Substitutions in an antibody Fv against a Desulfovibrio protein

The target was the dinitrogenase iron-molybdenum cofactor biosynthesis domain-containing protein from Desulfovibrio.

Target sequence: MKKILIALHGDEVSPRFDQTGEAWIGTIHDGAIMRRRNVVLPQASSEGLCHLAVTEGVDAIVCGGIEDEFYQYLHWKRITVYDNVIGPMEQVAQAYMEGSLAAGAVFTEGEQP

Starting Fv, numbered sequentially along each chain: VH: QVQLQQPGTDLVKPGASVKLSCKASGYTSTSLMIHWVKQRPGQGLEWIGNIFTSLDETNQNEKFKNKATLTVDKSSSTAYMHLSSLTSEDSAVYYCAIYKSRLLYWGQGTTLTVSS VL: DIVMTQSQKFMSTSVGDRVSVTCKASQNVGYFHAWYQQKPGQSPKALIYSASNLASGVPDRFTGSGSGTDFTLTISDVQSEDLTEYFCEQDENGLLTFGGGTKLEIK

Predicted complex (target, then binder):
Amino acid sequence: MKKILIALHGDEVSPRFDQTGEAWIGTIHDGAIMRRRNVVLPQASSEGLCHLAVTEGVDAIVCGGIEDEFYQYLHWKRITVYDNVIGPMEQVAQAYMEGSLAAGAVFTEGEQP
Amino acid sequence: QVQLQQPGTDLVKPGASVKLSCKASGYTSTSLMIHWVKQRPGQGLEWIGNIFTSLDETNQNEKFKNKATLTVDKSSSTAYMHLSSLTSEDSAVYYCAIYKSRLLYWGQGTTLTVSS
Amino acid sequence: DIVMTQSQKFMSTSVGDRVSVTCKASQNVGYFHAWYQQKPGQSPKALIYSASNLASGVPDRFTGSGSGTDFTLTISDVQSEDLTEYFCEQDENGLLTFGGGTKLEIK
């Protein structure tokens, strides 16, 4: 099983890691979502989002722009970072389950990364 | 634009302790991941550890766990490395560095000499 | 724990030549690899990050290649200022390790 956190702004990947107030957390097994939930952060902060990712034990995080220091911190915690991702959360989650998600991916409705 | 300022030299006696400084300037972020690296002549570069100022977390090479203590003074943007129980093996150049764009950006180094 | 080996401590070359410096990791580091240049009495200067990306301000005669365990820094059209020391580095697990260095000398 793999656990993934997607930083949210509305229904899309949050463009700024440091301004993320909500996260989607999914547990994935054999290309299917076994559990999913949204988490609202008390306030948007890179520190809070990193704390959530670590305490939830996620294997990966998906976000937009992230400061180098927080990227390196997540890397040190053995969390795979897919940064500079743009698009609807559901398409991103699908790409991750298919093994096709890469950093810098841009999704528009009906297109592949 | 980030500048890391380190004192050029420090001379200390065996058995003493020393606190090496690394002052960061020219940056707009309130968070830093500051690395420390030791270089002895002919022995290459050894990573000592790092400190992430925003989360007050450190990560250290086990070789230096009982030798070096890493701290930061956020009010002065200065990182410190405290070296204890100094011996001649501790004579080296000590660099601080920060990651920026997946590269280390290095200070000029402090040459520490442990001698009677 | 990850040992970085630069098997040649010294390499002889001439201005205008093409030279390749090798680095082997003891385990797979993916693309978490960098090259640094160090001149006598100076701190290391970044050349290559993420195995193959050229650092800002570095001449394009420097090329990084490889992934996983085998990495190469290639210098085309060697200049006199390139006759100095080169280190590889990995950060795959956040515990940085460096190669022992390779010094380029005039032939």

All structures and effects on binding here are computed predictions, not measurements, and they may be mistaken.

The first trial, heavy F52M + light E92N, ranked worse than the starting design. In CDR-H2, heavy Met52 lay against target Glu69, Phe70 and Tyr73, as the phenylalanine had. In CDR-L3, light Asn92 kept a backbone hydrogen bond to target His75 but, being uncharged, lost the salt bridge to target Arg78. Either the missing ring or the missing charge could have been responsible.

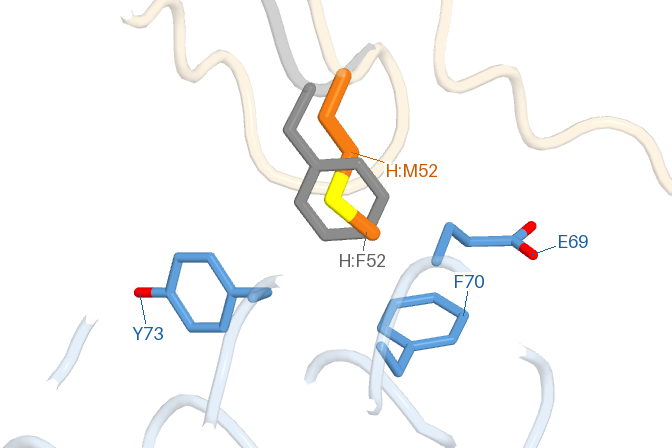
Heavy F52M beside target Glu69, Phe70 and Tyr73, with the old side chain gray, the new one orange and target residues blue. Throughout, dashed lines are the polar contacts of just the one model drawn; the text follows the consensus of the predictions, so the two can differ.

Heavy T53S ranked better and became the parent. The threonine had made no lasting contact, whereas heavy Ser53 hydrogen-bonded through its backbone to target Glu69. Removing a methyl group perhaps let CDR-H2 settle closer to that glutamate.

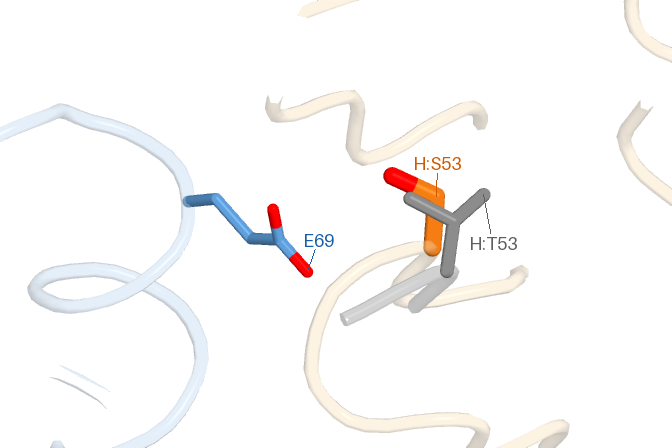
Heavy T53S beside target Glu69.

With heavy F52E + L55S, the design ranked far worse. Heavy Phe52 had rested on target Glu69, Gln72, Tyr73 and Trp76, and heavy Leu55 on target Glu47, Phe70 and Tyr73. The Fv shifted, leaving the new glutamate against only target Trp76 and the serine just grazing it. Polar replacements probably suited this aromatic helical surface poorly, though their separate costs were unknown.

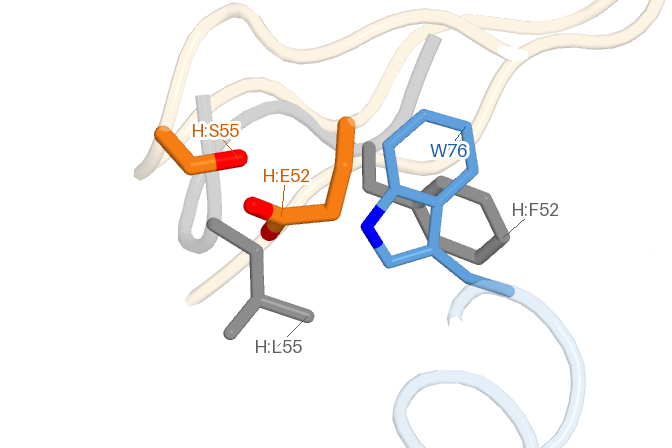
Heavy F52E + L55S near target Trp76, with the old binder laid onto the new pose.

Heavy F52Y left the ranking about unchanged, so the parent stayed. Tyrosine covered the same target residues as phenylalanine, suggesting that the shared ring did the work and the hydroxyl added little.

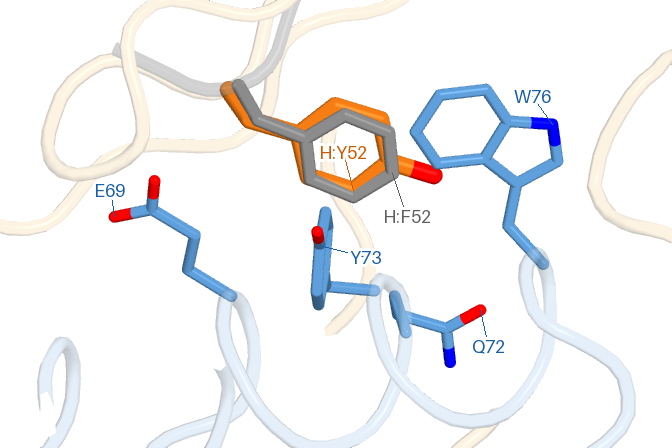
Heavy F52Y among target Glu69, Gln72, Tyr73 and Trp76.

Light F32T ranked worse. This CDR-L1 phenylalanine had leaned on target His75, which the shorter threonine scarcely reached. That lost packing may have mattered in this parent.

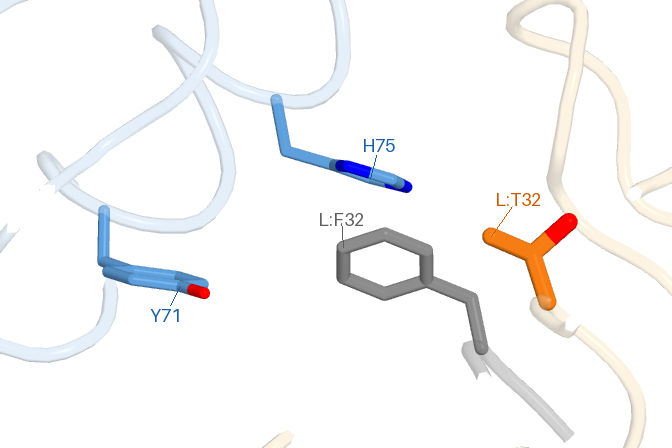
Light F32T near target Tyr71 and His75.

Next came heavy S101N + light L96Y, which ranked better and was carried forward. In CDR-H3, heavy Asn101 made the same backbone hydrogen bond to target Asp68 as the serine. In CDR-L3, light Leu96 had lacked a steady partner, but the tyrosine, longer and tipped with a hydroxyl, hydrogen-bonded to target Gln72. Heavy His35 also gained a bond to that glutamine. The contacts pointed toward the tyrosine, although this trial could not separate the substitutions.

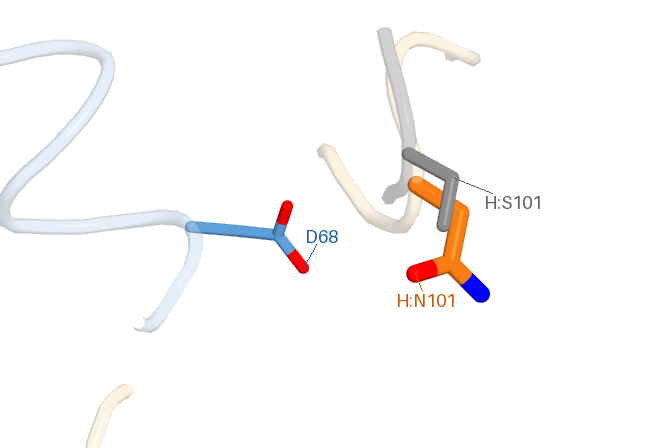
Heavy S101N beside target Asp68.

A worse ranking followed light E92L. The glutamate's salt bridge to target Arg78 and its backbone bond to target His75 both disappeared, and leucine found nothing in exchange. Heavy Ser53 and Ser54 also lost their backbone bonds to target Glu69, so the cost may have been spread across the interface.

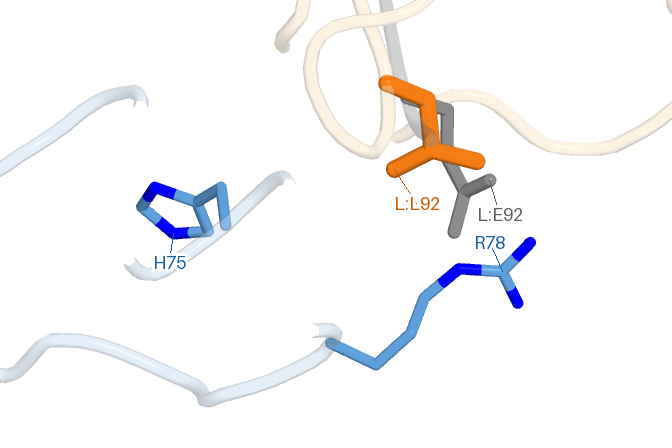
Light E92L near target His75 and Arg78.

Heavy M33S + L55F ranked better, and both entered the parent. In CDR-H1, methionine had simply packed against target Glu69 and Gln72; heavy Ser33 kept the former contact and hydrogen-bonded to the glutamine. Heavy Phe55 retained leucine's contacts with target Glu47, Phe70 and Tyr73 and extended to target Cys50. Nearby, heavy Ser31 switched its hydrogen bond from target Glu69 to Glu67. A small polar group by the glutamine and a broad ring by the aromatics both made chemical sense, but neither was tested alone.

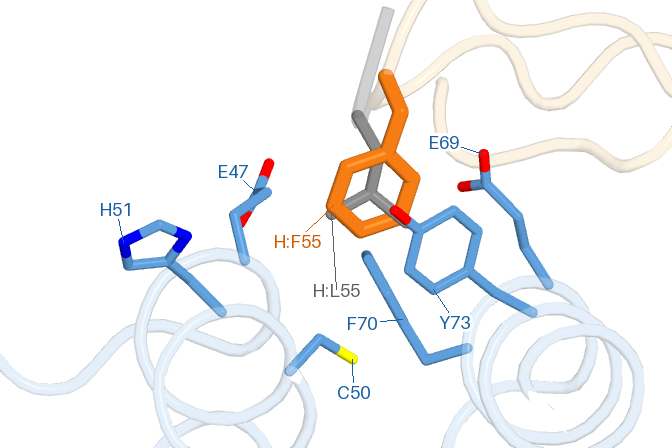
Heavy L55F near target Glu47, Cys50, Phe70 and Tyr73.

The pair heavy N59H + R102G ranked worse. Histidine preserved the asparagine's hydrogen bond and packing with target Trp76. Glycine, however, gave up everything the CDR-H3 arginine had supplied: salt bridges to target Asp68 and Asp83, and packing on target Tyr71. Removing a positive charge from this acidic patch was the likelier cause.

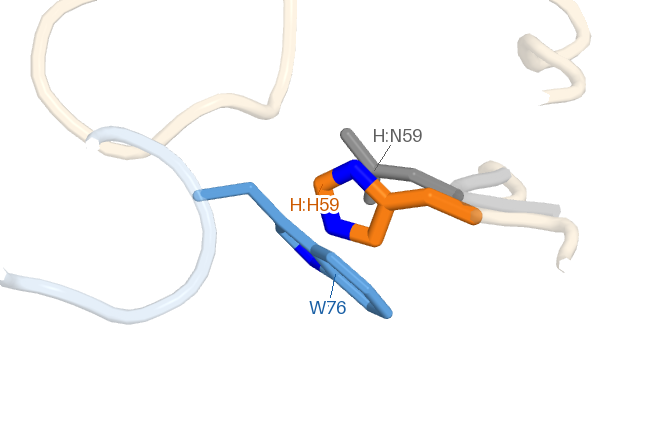
Heavy N59H beside target Trp76.

Heavy L32N + E57W also ranked worse. Heavy Asn32 kept leucine's backbone bond to target Glu69. Heavy Glu57 had hydrogen-bonded to target Tyr73, packed on that ring and on target Trp76, and paired with target Lys77. The tryptophan retained only the packing on target Trp76, apparently a poor trade of polar partners for bulk.

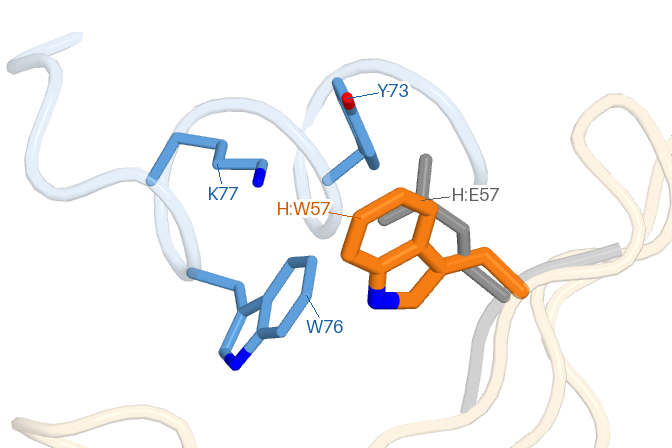
Heavy E57W near target Tyr73, Trp76 and Lys77.

On its own, heavy F52W ranked worse. The larger ring still met target Glu69, Tyr73 and Trp76 but no longer touched target Gln72, and heavy Glu57 lost its packing on target Trp76. Since tyrosine had been tolerated earlier, this site seemed to fit a six-membered ring more comfortably than an indole.

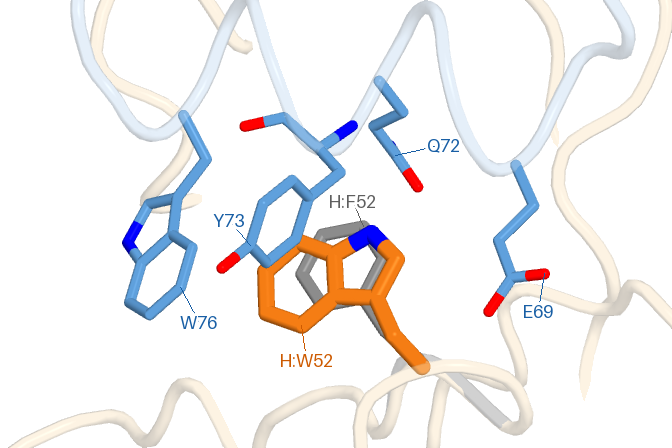
Heavy F52W among target Glu69, Gln72, Tyr73 and Trp76.

Light F32L ranked about level with the parent and was not kept. Leucine only brushed target His75, so close packing there appeared dispensable in this parent.

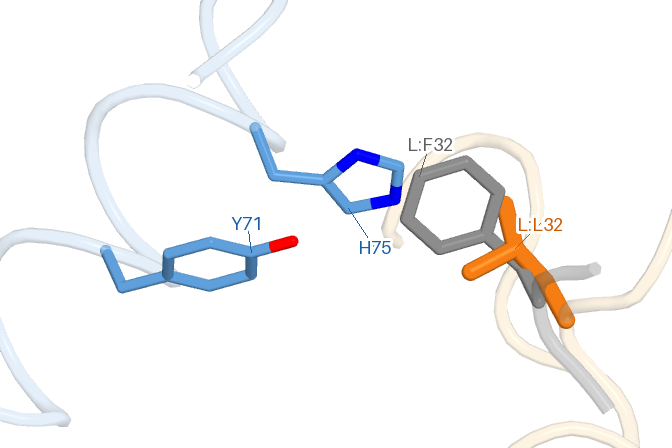
Light F32L near target Tyr71 and His75.

Heavy L32R + light F32Y made no real difference either. Heavy Arg32 held the backbone bond to target Glu69 without adding a salt bridge, and light Tyr32 lay on target His75 as phenylalanine had.

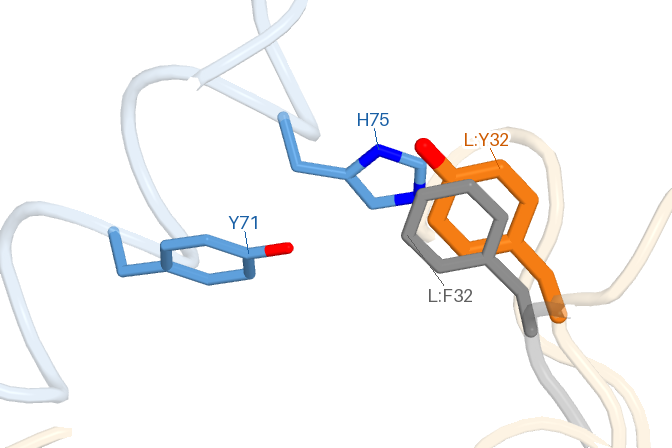
Light F32Y near target Tyr71 and His75.

For heavy S31M + light D91Y, the ranking was worse. Methionine still touched target Phe70 but lost the serine's hydrogen bond to target Glu67 and its packing on target Glu69. Light Tyr91 kept the aspartate's backbone bond to target His75. The missing hydroxyl in CDR-H1 offered the visible explanation, though the tyrosine's bulk could have contributed.

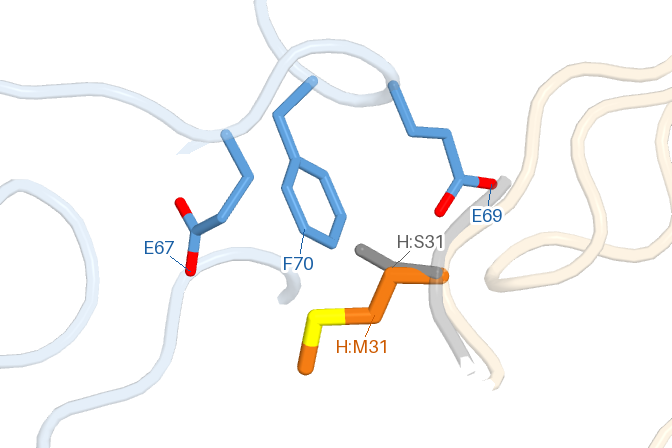
Heavy S31M near target Glu67, Glu69 and Phe70.

Light F32T, tried again on the newer parent, ranked about the same. Threonine again made only glancing contact with target His75, so the local contacts did not explain the different outcome. Interactions gained since the earlier trial may have made the ring less important.

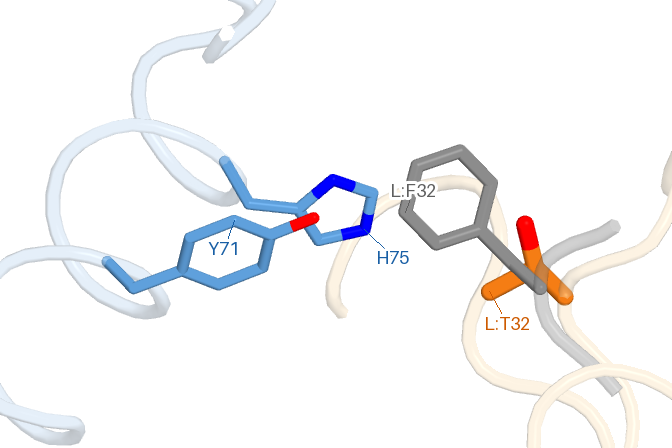
Light F32T near target Tyr71 and His75.

Heavy L32N alone produced no appreciable change. Its bond to target Glu69 came from the backbone, which leucine, arginine and asparagine could all supply. This pointed to heavy E57W as the source of the loss when the two were combined.

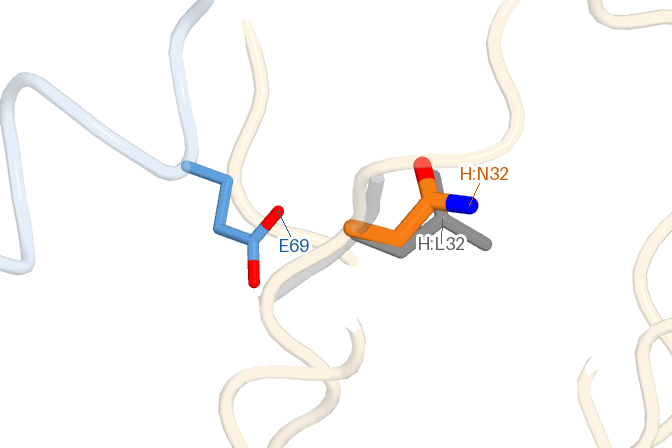
Heavy L32N beside target Glu69.

The reversion heavy N101S ranked about even, and the asparagine stayed. The backbone bond to target Asp68 survived, while heavy Arg102 lost its salt bridge to that aspartate at no evident cost. This suggested that light L96Y had supplied the earlier joint gain.

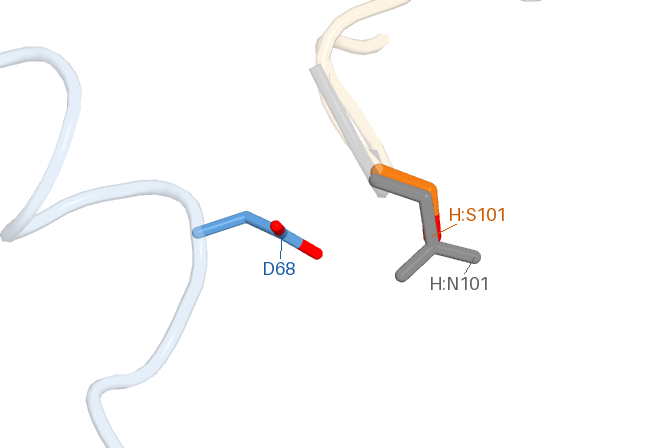
Heavy N101S beside target Asp68.

The best design overall carried heavy M33S + T53S + L55F + S101N and light L96Y. It ranked far better than the start, and its interface was predicted with confidence.

Final Fv: VH: QVQLQQPGTDLVKPGASVKLSCKASGYTSTSLSIHWVKQRPGQGLEWIGNIFSSFDETNQNEKFKNKATLTVDKSSSTAYMHLSSLTSEDSAVYYCAIYKNRLLYWGQGTTLTVSS VL: DIVMTQSQKFMSTSVGDRVSVTCKASQNVGYFHAWYQQKPGQSPKALIYSASNLASGVPDRFTGSGSGTDFTLTISDVQSEDLTEYFCEQDENGLYTFGGGTKLEIK

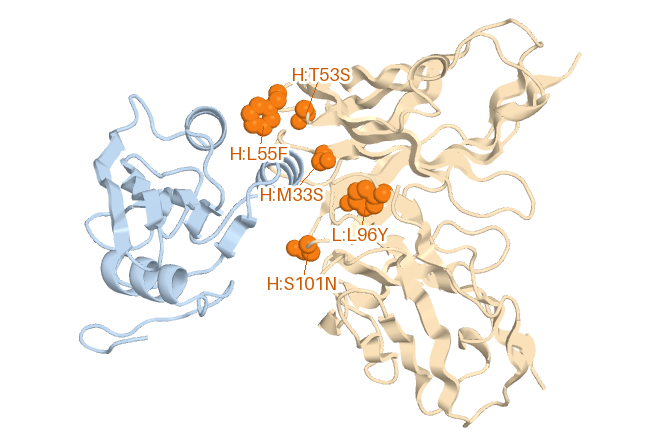
The final complex, with the target pale blue, the binder pale orange and side chains that differ from the start as orange spheres.

Taken together, the predictions favored a binder that covered the target helix from Asp68 to Lys77 with well-fitted rings and polar partners. Target Tyr73 and its neighbors suited phenylalanine or tyrosine at heavy 52, with phenylalanine at heavy 55 alongside. Target Gln72 was met by hydrogen bonds from light Tyr96, heavy Ser33 and heavy His35. Small serines suited heavy 31 and 53, facing target Glu67 and Glu69.

Complementary charge was favored at heavy Glu57, opposite target Lys77, and probably at heavy Arg102, opposite target Asp68 and Asp83. Glutamate was also preferred at light 92, although its salt bridge to target Arg78 was absent from the final model. Heavy 32 and 101, which bonded through the backbone, tolerated the alternatives tried, as did light 32 once the rest of the interface had developed.

The predictions argued against tryptophan at heavy 52 or 57, leucine at light 92 and, less directly, removing the arginine at heavy 102 or the hydroxyl at heavy 31. Above all, they disfavored making heavy 52 and 55 polar together.